A phenylalanine in a loop of the target, an EfeO-type cupredoxin-like domain-containing protein from Pseudomonadota, gave this site its character. Together with an isoleucine and a leucine it formed a hydrophobic patch, bordered by acidic side chains and lysine-bearing strands. All structures described here, and every gain, loss or tie, were estimated by computation rather than measured.

Target sequence: MKKILFTILLVSLGISSKALAQKNQENNLNNEFTIQIKDHKFIPDKIEAKANQPLKLVIENLDNTIEEFESDDLKKEKLIGSGKKIILNIQPLKAGEYKFYGDFHQKTAQGKIIIK

Starting minibinder, 63 residues: EEDDKRYPYDENDIHVGRPPLRVFADLIRQAIEIAKRDPELGRKILRKIRRQYEGYLEALAAQ

This is the structural model for those sequences.
Amino acid sequence: MKKILFTILLVSLGISSKALAQKNQENNLNNEFTIQIKDHKFIPDKIEAKANQPLKLVIENLDNTIEEFESDDLKKEKLIGSGKKIILNIQPLKAGEYKFYGDFHQKTAQGKIIIK
Amino acid sequence: EEDDKRYPYDENDIHVGRPPLRVFADLIRQAIEIAKRDPELGRKILRKIRRQYEGYLEALAAQ
Repeated sequence: MKKILFTILLVSLGISSKALAQKNQENNLNNEFTIQIKDHKFIPDKIEAKANQPLKLVIENLDNTIEEFESDDLKKEKLIGSGKKIILNIQPLKAGEYKFYGDFHQKTAQGKIIIK
Repeated sequence: EEDDKRYPYDENDIHVGRPPLRVFADLIRQAIEIAKRDPELGRKILRKIRRQYEGYLEALAAQ
């Protein structure tokens, strides 16, 4: 099934940062972005998205430990189990900077969304 | 108790391929395994699970 095949591809760490960047470029028109958690880091750790439109974040935890997407700026706190994927549907945002982090690895798992 | 910045359950946040009750159970199981080697971390995770899923569980019980 497409979802299983897609998950296997991403879990293999065979997805290069070039492939992820290309996927995010293709989804930018829809204000949709994929973020991977690997080695206790968000990849990419900076996303530029459009203001005043709904924002969709697909977050995939490729680590073998539980992690979290947490942001006071976005008012989100979501646990993401090892090897799991979650979709966050975020209301339209004003231009600005919106920080996020993984609470269990705050020194390494940090990122931001730049809304223009 | 003073509420901090709680972020209630949002049904539009989708865990791909799994119903929310199954995700809740899986997270609990993972927290228990972690607690075996790190009890304070396990407790922190369990508290986060409770906070994130209590709204869902309350809504389910109200049906």

The binder's two helices covered the target's Phe104, Ile66 and Leu79, while its N-terminal loop paired with the backbone of the target's Lys85 and Ile87. Each variant was made from, and compared with, the best design up to that point, called the working design.

H15T outperformed the starting design in silico. His15, in the binder's loop, had only grazed the target's Leu79, Lys85 and Ile86, and threonine kept a light touch on the latter two. Elsewhere, the binder's Lys5 gained a salt bridge to the target's Asp72. Threonine favors an extended backbone and may have suited a segment lying along a strand. H15T entered the working design.

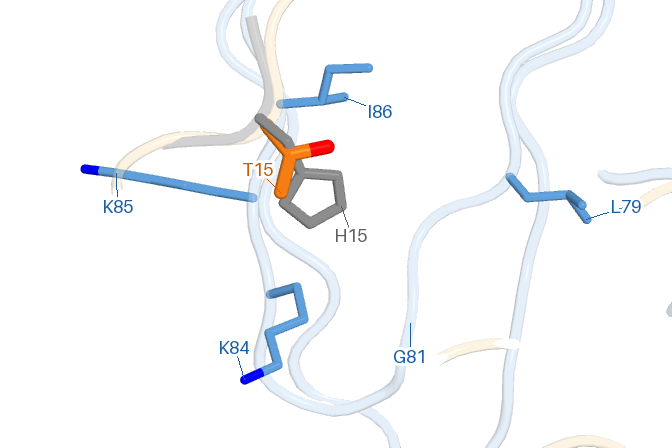
H15T, with the old side chain in gray, the new one in orange, and target residues including Leu79, Lys85 and Ile86 in blue. Here and below, any dashes link polar atoms that lie close in one sampled model; a bond that most other predictions lack is treated as absent in the text.

I45A, in the second helix, underperformed in silico. Isoleucine had spanned the target's Ile66 and Phe104, whereas alanine reached only Phe104. Thinner coverage of the patch may have been the cost in this background, even though the binder's Lys44 gained a hydrogen bond to the target's Asp103 backbone. The variant was set aside.

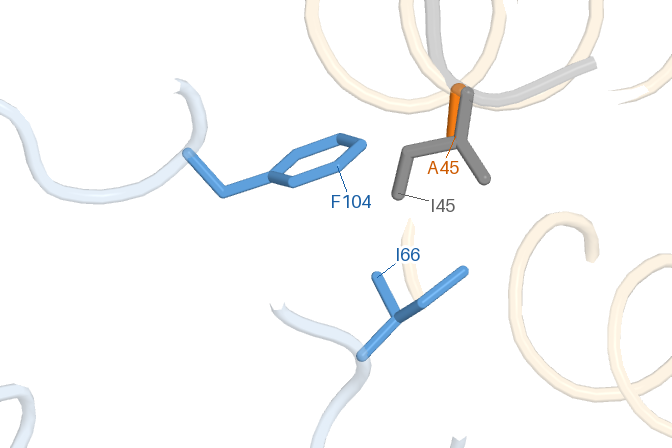
I45A beside the target's Ile66 and Phe104.

The loop substitution K5Q also underperformed. Lys5 had formed salt bridges with the target's Glu70 and Asp72 and a hydrogen bond with its Tyr101. Glutamine instead lay against the target's Glu77 and bonded to its backbone. A neutral amide was probably a poorer partner for this acidic area, and lysine stayed.

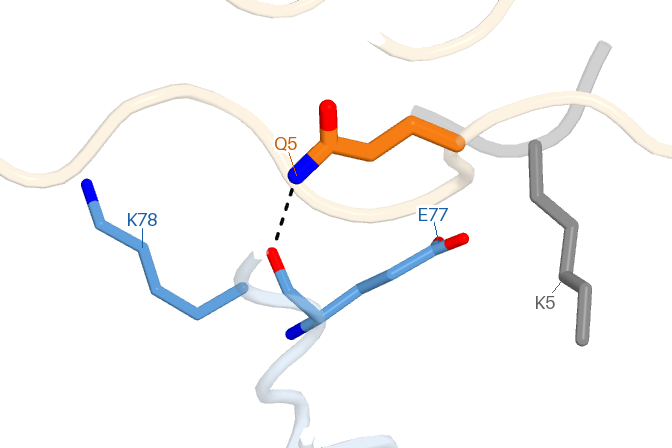
K5Q near the target's Glu77 and Lys78, with the old binder overlaid on the new pose.

L27G/I34S, both in the first helix, underperformed by a wide margin in silico. Leu27 had rested on the target's Ile66 and Leu79, and Ile34 on Ile66. Glycine scarcely reached Ile66, and serine made no lasting contact. Lost hydrophobic burial was a likely cause, and glycine may also have loosened the helix, but the substitutions were not separated. Neither was kept.

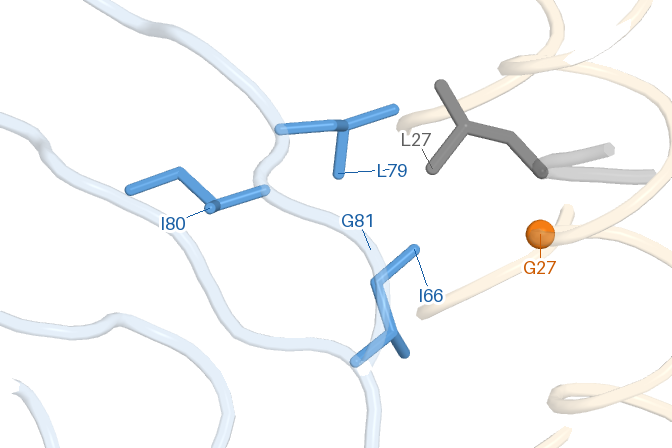
L27G with the target's Ile66, Leu79, Ile80 and Gly81.

D13L/K48Q/I49L/R51I greatly underperformed the working design and was discarded. The binder could not be placed reliably, so only the old contacts could be read. Its Asp13 had paired with the target's Lys76 and Lys78, its Lys48 with Glu68, Glu70, Glu77 and Asp103, and its Arg51 with Glu77, while its Ile49 had touched Leu79. Removing so much complementary charge plausibly undid the interface, although no single substitution could be blamed.

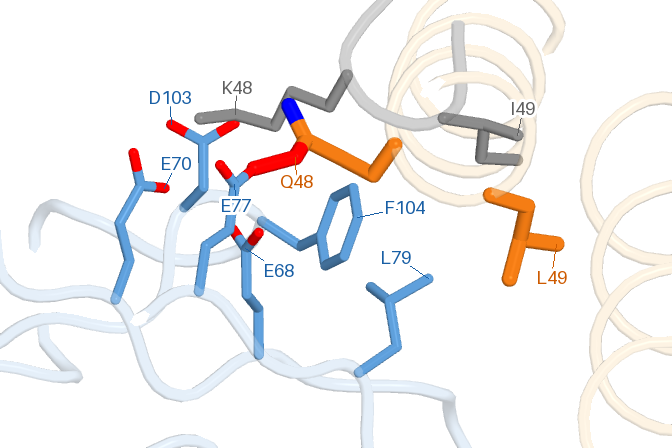
K48Q and I49L among the target's Glu68, Glu70, Glu77, Leu79, Asp103 and Phe104.

With I14W in the loop, the design underperformed in silico. Ile14 had lain against the target's Ile87 and shared a backbone hydrogen bond with it. Tryptophan lost both interactions and leaned on the target's Ile86. The binder shifted, and its Lys5 and Tyr7 lost their bonds to the target's Asp72. The bulky ring seemed incompatible with the strand pairing and was not retained.

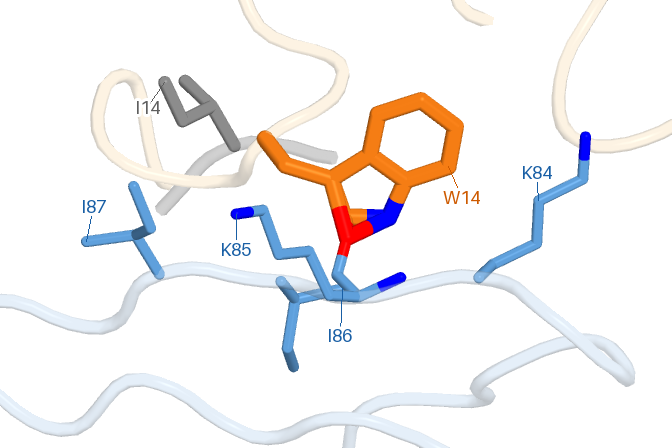
I14W alongside the target strand from Lys84 to Ile87.

K48A, in the second helix, likewise underperformed. Lysine had laid its long side chain across the target's Leu79 and Phe104 and placed its charge among Glu68, Glu70, Glu77 and Asp103. Alanine preserved only the Leu79 contact. With a nonpolar stem and a positive tip, Lys48 appeared well matched to the boundary between the patch and the acids, and it remained.

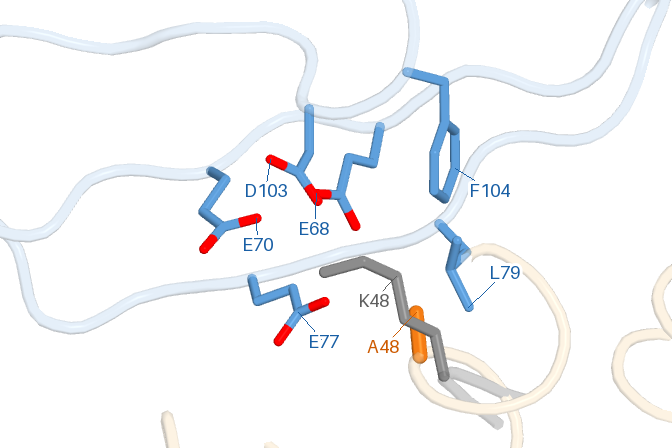
K48A facing the target's Glu68, Glu70, Glu77, Leu79, Asp103 and Phe104.

D13G/D26I/I45L/I49L underperformed severely in silico, yielding no trustworthy binding arrangement. Glycine removed the side chain that had joined the binder's Asp13 to the target's Lys76, Lys78 and Leu88. The binder's Asp26 had merely brushed the target's Lys84, while the two isoleucines had sat on the hydrophobic patch. Lost salt bridges or altered packing could each have contributed. This variant shared both I49L and the loss of Asp13 with the earlier four-substitution variant, so those effects stayed entangled. It was dropped.

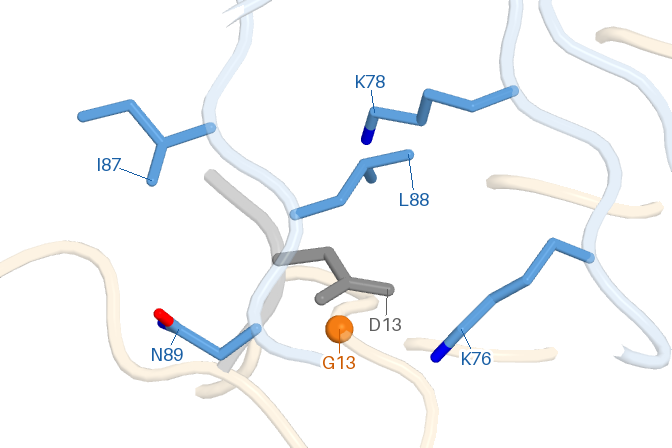
D13G with the target's Lys76, Lys78, Leu88 and Asn89.

The loop pair I14T/R18Q outperformed the working design in silico. Threonine gave up side-chain contact with the target's Ile87 but, unlike tryptophan, preserved the backbone hydrogen bond. Arg18 had held a positive charge close to the target's Lys84, and neutral glutamine settled against that lysine. Relief of repulsion was a reasonable explanation, though neither substitution was tested alone. Both were carried forward.

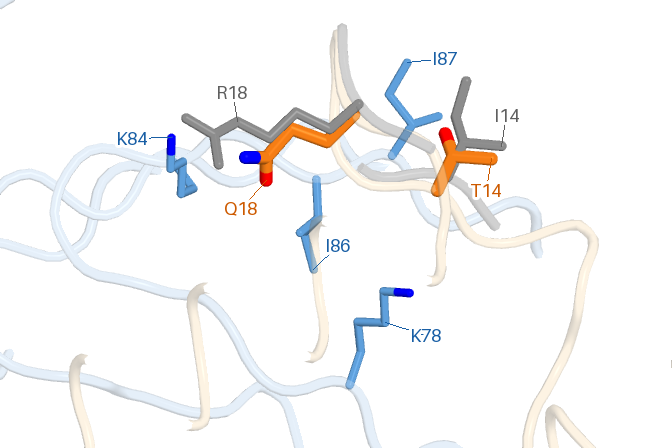
I14T and R18Q near the target's Lys78, Lys84, Ile86 and Ile87.

L41M, in the second helix, came out about level with the working design. Methionine lay against the target's Phe104 as leucine had, suggesting that either long nonpolar side chain could meet the ring. Leu41 was left in place.

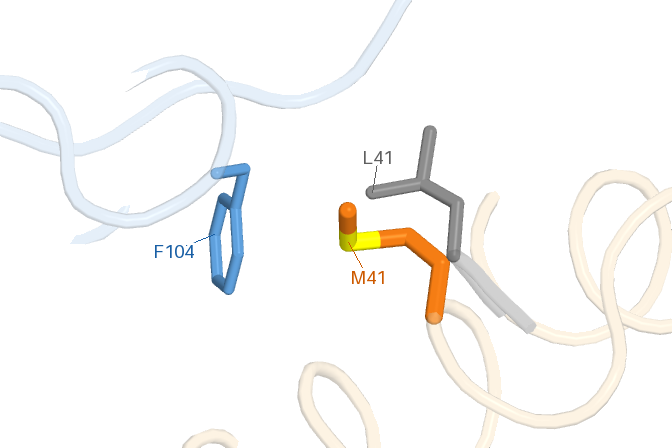
L41M next to the target's Phe104.

At the same position, L41V underperformed in silico. The shorter valine made no steady contact with the target's Phe104, and the binder's Gln30 came away from the target's Gly81 and Ser82. New hydrogen bonds from the binder's Gln52 to the target's Glu68 and Glu77 evidently did not compensate. Taken with methionine, this suggested that reach mattered here, and leucine again stayed.

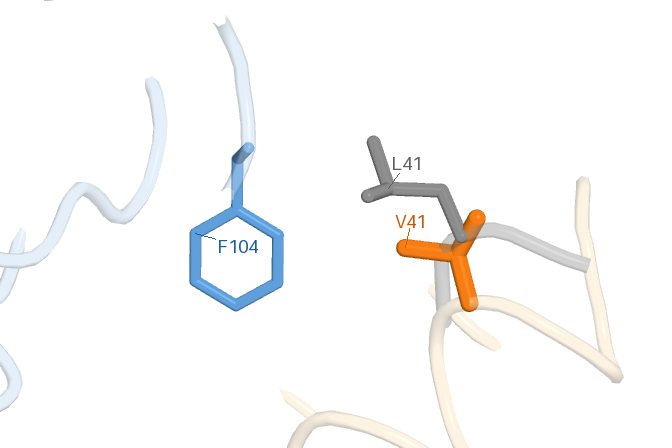
L41V next to the target's Phe104.

Q52E, farther along the second helix, outperformed the working design in silico. Gln52 had by then only a glancing contact with the target's Glu77. Glutamate formed a salt bridge with the target's Lys78, fitted against Lys78 and Leu79, and hydrogen-bonded to the Leu79 backbone. The binder's Asp13 also regained close contact with Lys78. Adding a negative charge with little change of shape probably let this position engage the lysine. Q52E was adopted.

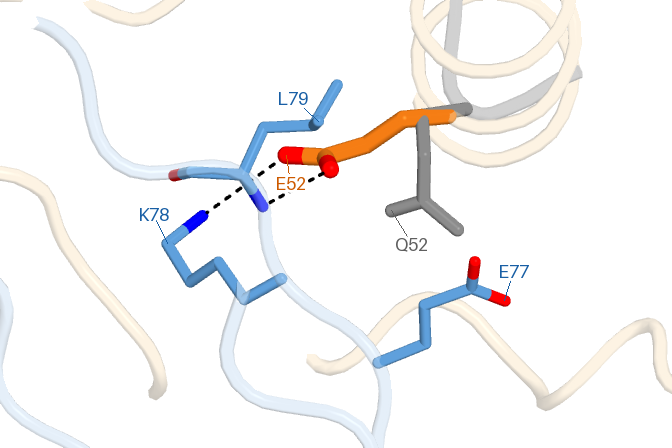
Q52E with the target's Glu77, Lys78 and Leu79.

K5R/L46F made no appreciable difference in silico. In this working design Lys5 only skimmed the target's Asp72, and arginine found no stable partner. Position 46, in the second helix, had no persistent target contact as either leucine or phenylalanine. Little changed at the interface, and the variant was not taken up.

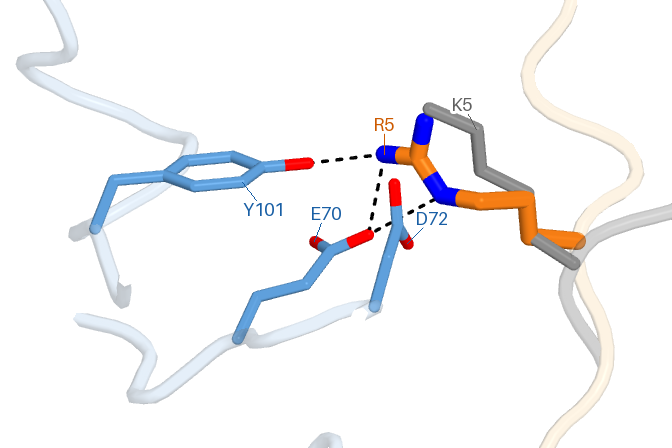
K5R with the target's Glu70, Asp72 and Tyr101.

D26S/L41G/I45A/I49V underperformed and was set aside. In the binder, Ser26 lost a faint contact with the target's Lys84, Gly41 no longer met Phe104, and Ala45 kept Phe104 but lost Ile66, while Val49 still reached Leu79. The binder's Lys44 also left Phe104. Shrinking several neighboring side chains probably uncovered too much of the patch, consistent with the result for valine at position 41.

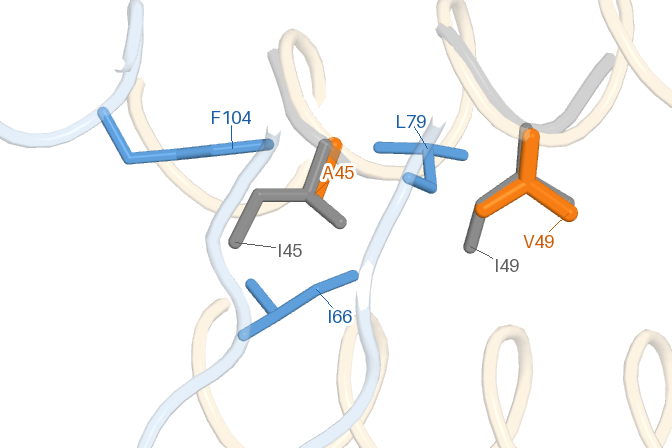
I45A and I49V by the target's Ile66, Leu79 and Phe104.

A31L/K44I/R51A/E52P underperformed heavily in silico, and no dependable complex emerged. The binder's Lys44, Arg51 and Glu52 had formed salt bridges with the target's Asp103, Glu77 and Lys78, respectively, and none of their replacements carried a charge. Proline may also have distorted the second helix, and leucine may have crowded the spot where the binder's Ala31 just reached the target's Ile66. These possibilities could not be told apart, and the working design stood.

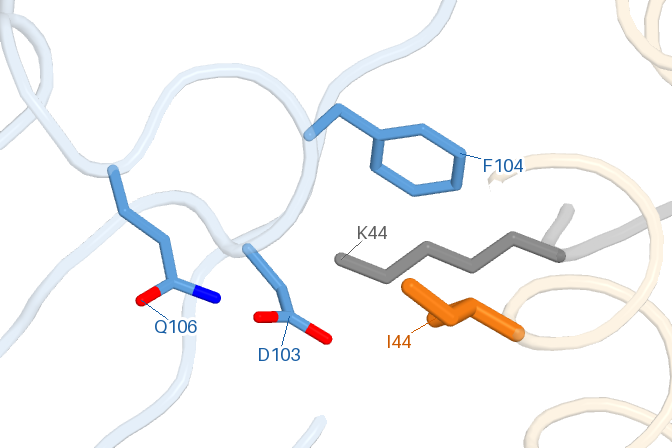
K44I near the target's Asp103, Phe104 and Gln106.

K5R/I34T underperformed in silico and was not kept. Arg5 again had no steady contact. Thr34 lost the hold that isoleucine had on the target's Ile66, and the binder's Leu27 slipped from Ile66 too. Because K5R had been tolerated alongside L46F, the smaller, more polar residue at position 34 was the likelier cause.

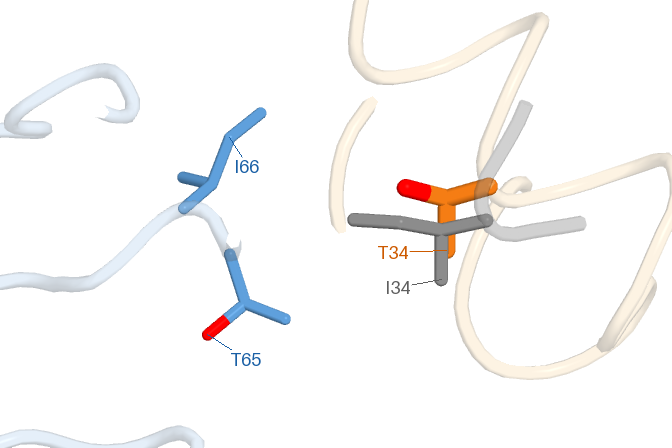
I34T beside the target's Thr65 and Ile66.

K5R/E11L/V23A/I45A outperformed the working design in silico, and all four substitutions were kept. Arg5 and Leu11 in the binder's loop and Ala23 in its first helix made no sustained target contact. Ala45 once more touched the target's Phe104 while losing Ile66. The contacts did not explain the gain. I45A had underperformed alone in an earlier background, a reminder that a substitution's solo result need not predict that of a combination.

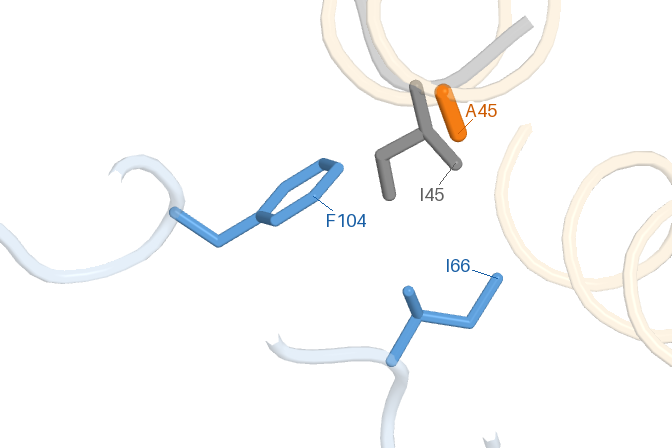
I45A with the target's Ile66 and Phe104.

That variant was the best overall. Carrying K5R/E11L/I14T/H15T/R18Q/V23A/I45A/Q52E, it far outperformed the starting design in silico, and its interface was predicted with confidence.

Final sequence: EEDDRRYPYDLNDTTVGQPPLRAFADLIRQAIEIAKRDPELGRKALRKIRREYEGYLEALAAQ

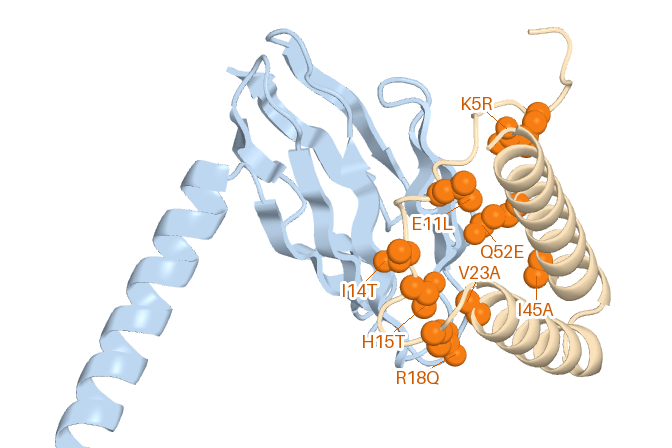
The whole final complex, with the target in pale blue, the binder in pale orange, and side chains that differ from the start as orange spheres.

Against this target, the predictions favored a binder that covered the hydrophobic patch with nonpolar side chains of sufficient reach. The binder's Leu27 and Ile34 met the target's Ile66, its Leu27 and Ile49 met Leu79, and leucine or methionine at position 41 met Phe104. Position 45 could be as small as alanine, but that depended on the rest of the sequence.

Around the patch, they favored charges matched to each local partner: the binder's Lys48 in the target's acidic cluster, its Lys44 and Arg51 at the target's Asp103 and Glu77, and its Asp10, Asp13 and Glu52 toward the target's Lys76 and Lys78. Along the strand, they favored intact backbone pairing from binder positions 14 and 16, with threonines at 14 and 15 and a neutral glutamine at 18 beside the target's Lys84. They argued against a bulky ring at position 14, short or polar replacements at 27, 34 and 41, and loss of the positive charge at 5 or 48. Combinations that removed salt-bridging residues while also altering the helices were the ones most clearly to avoid.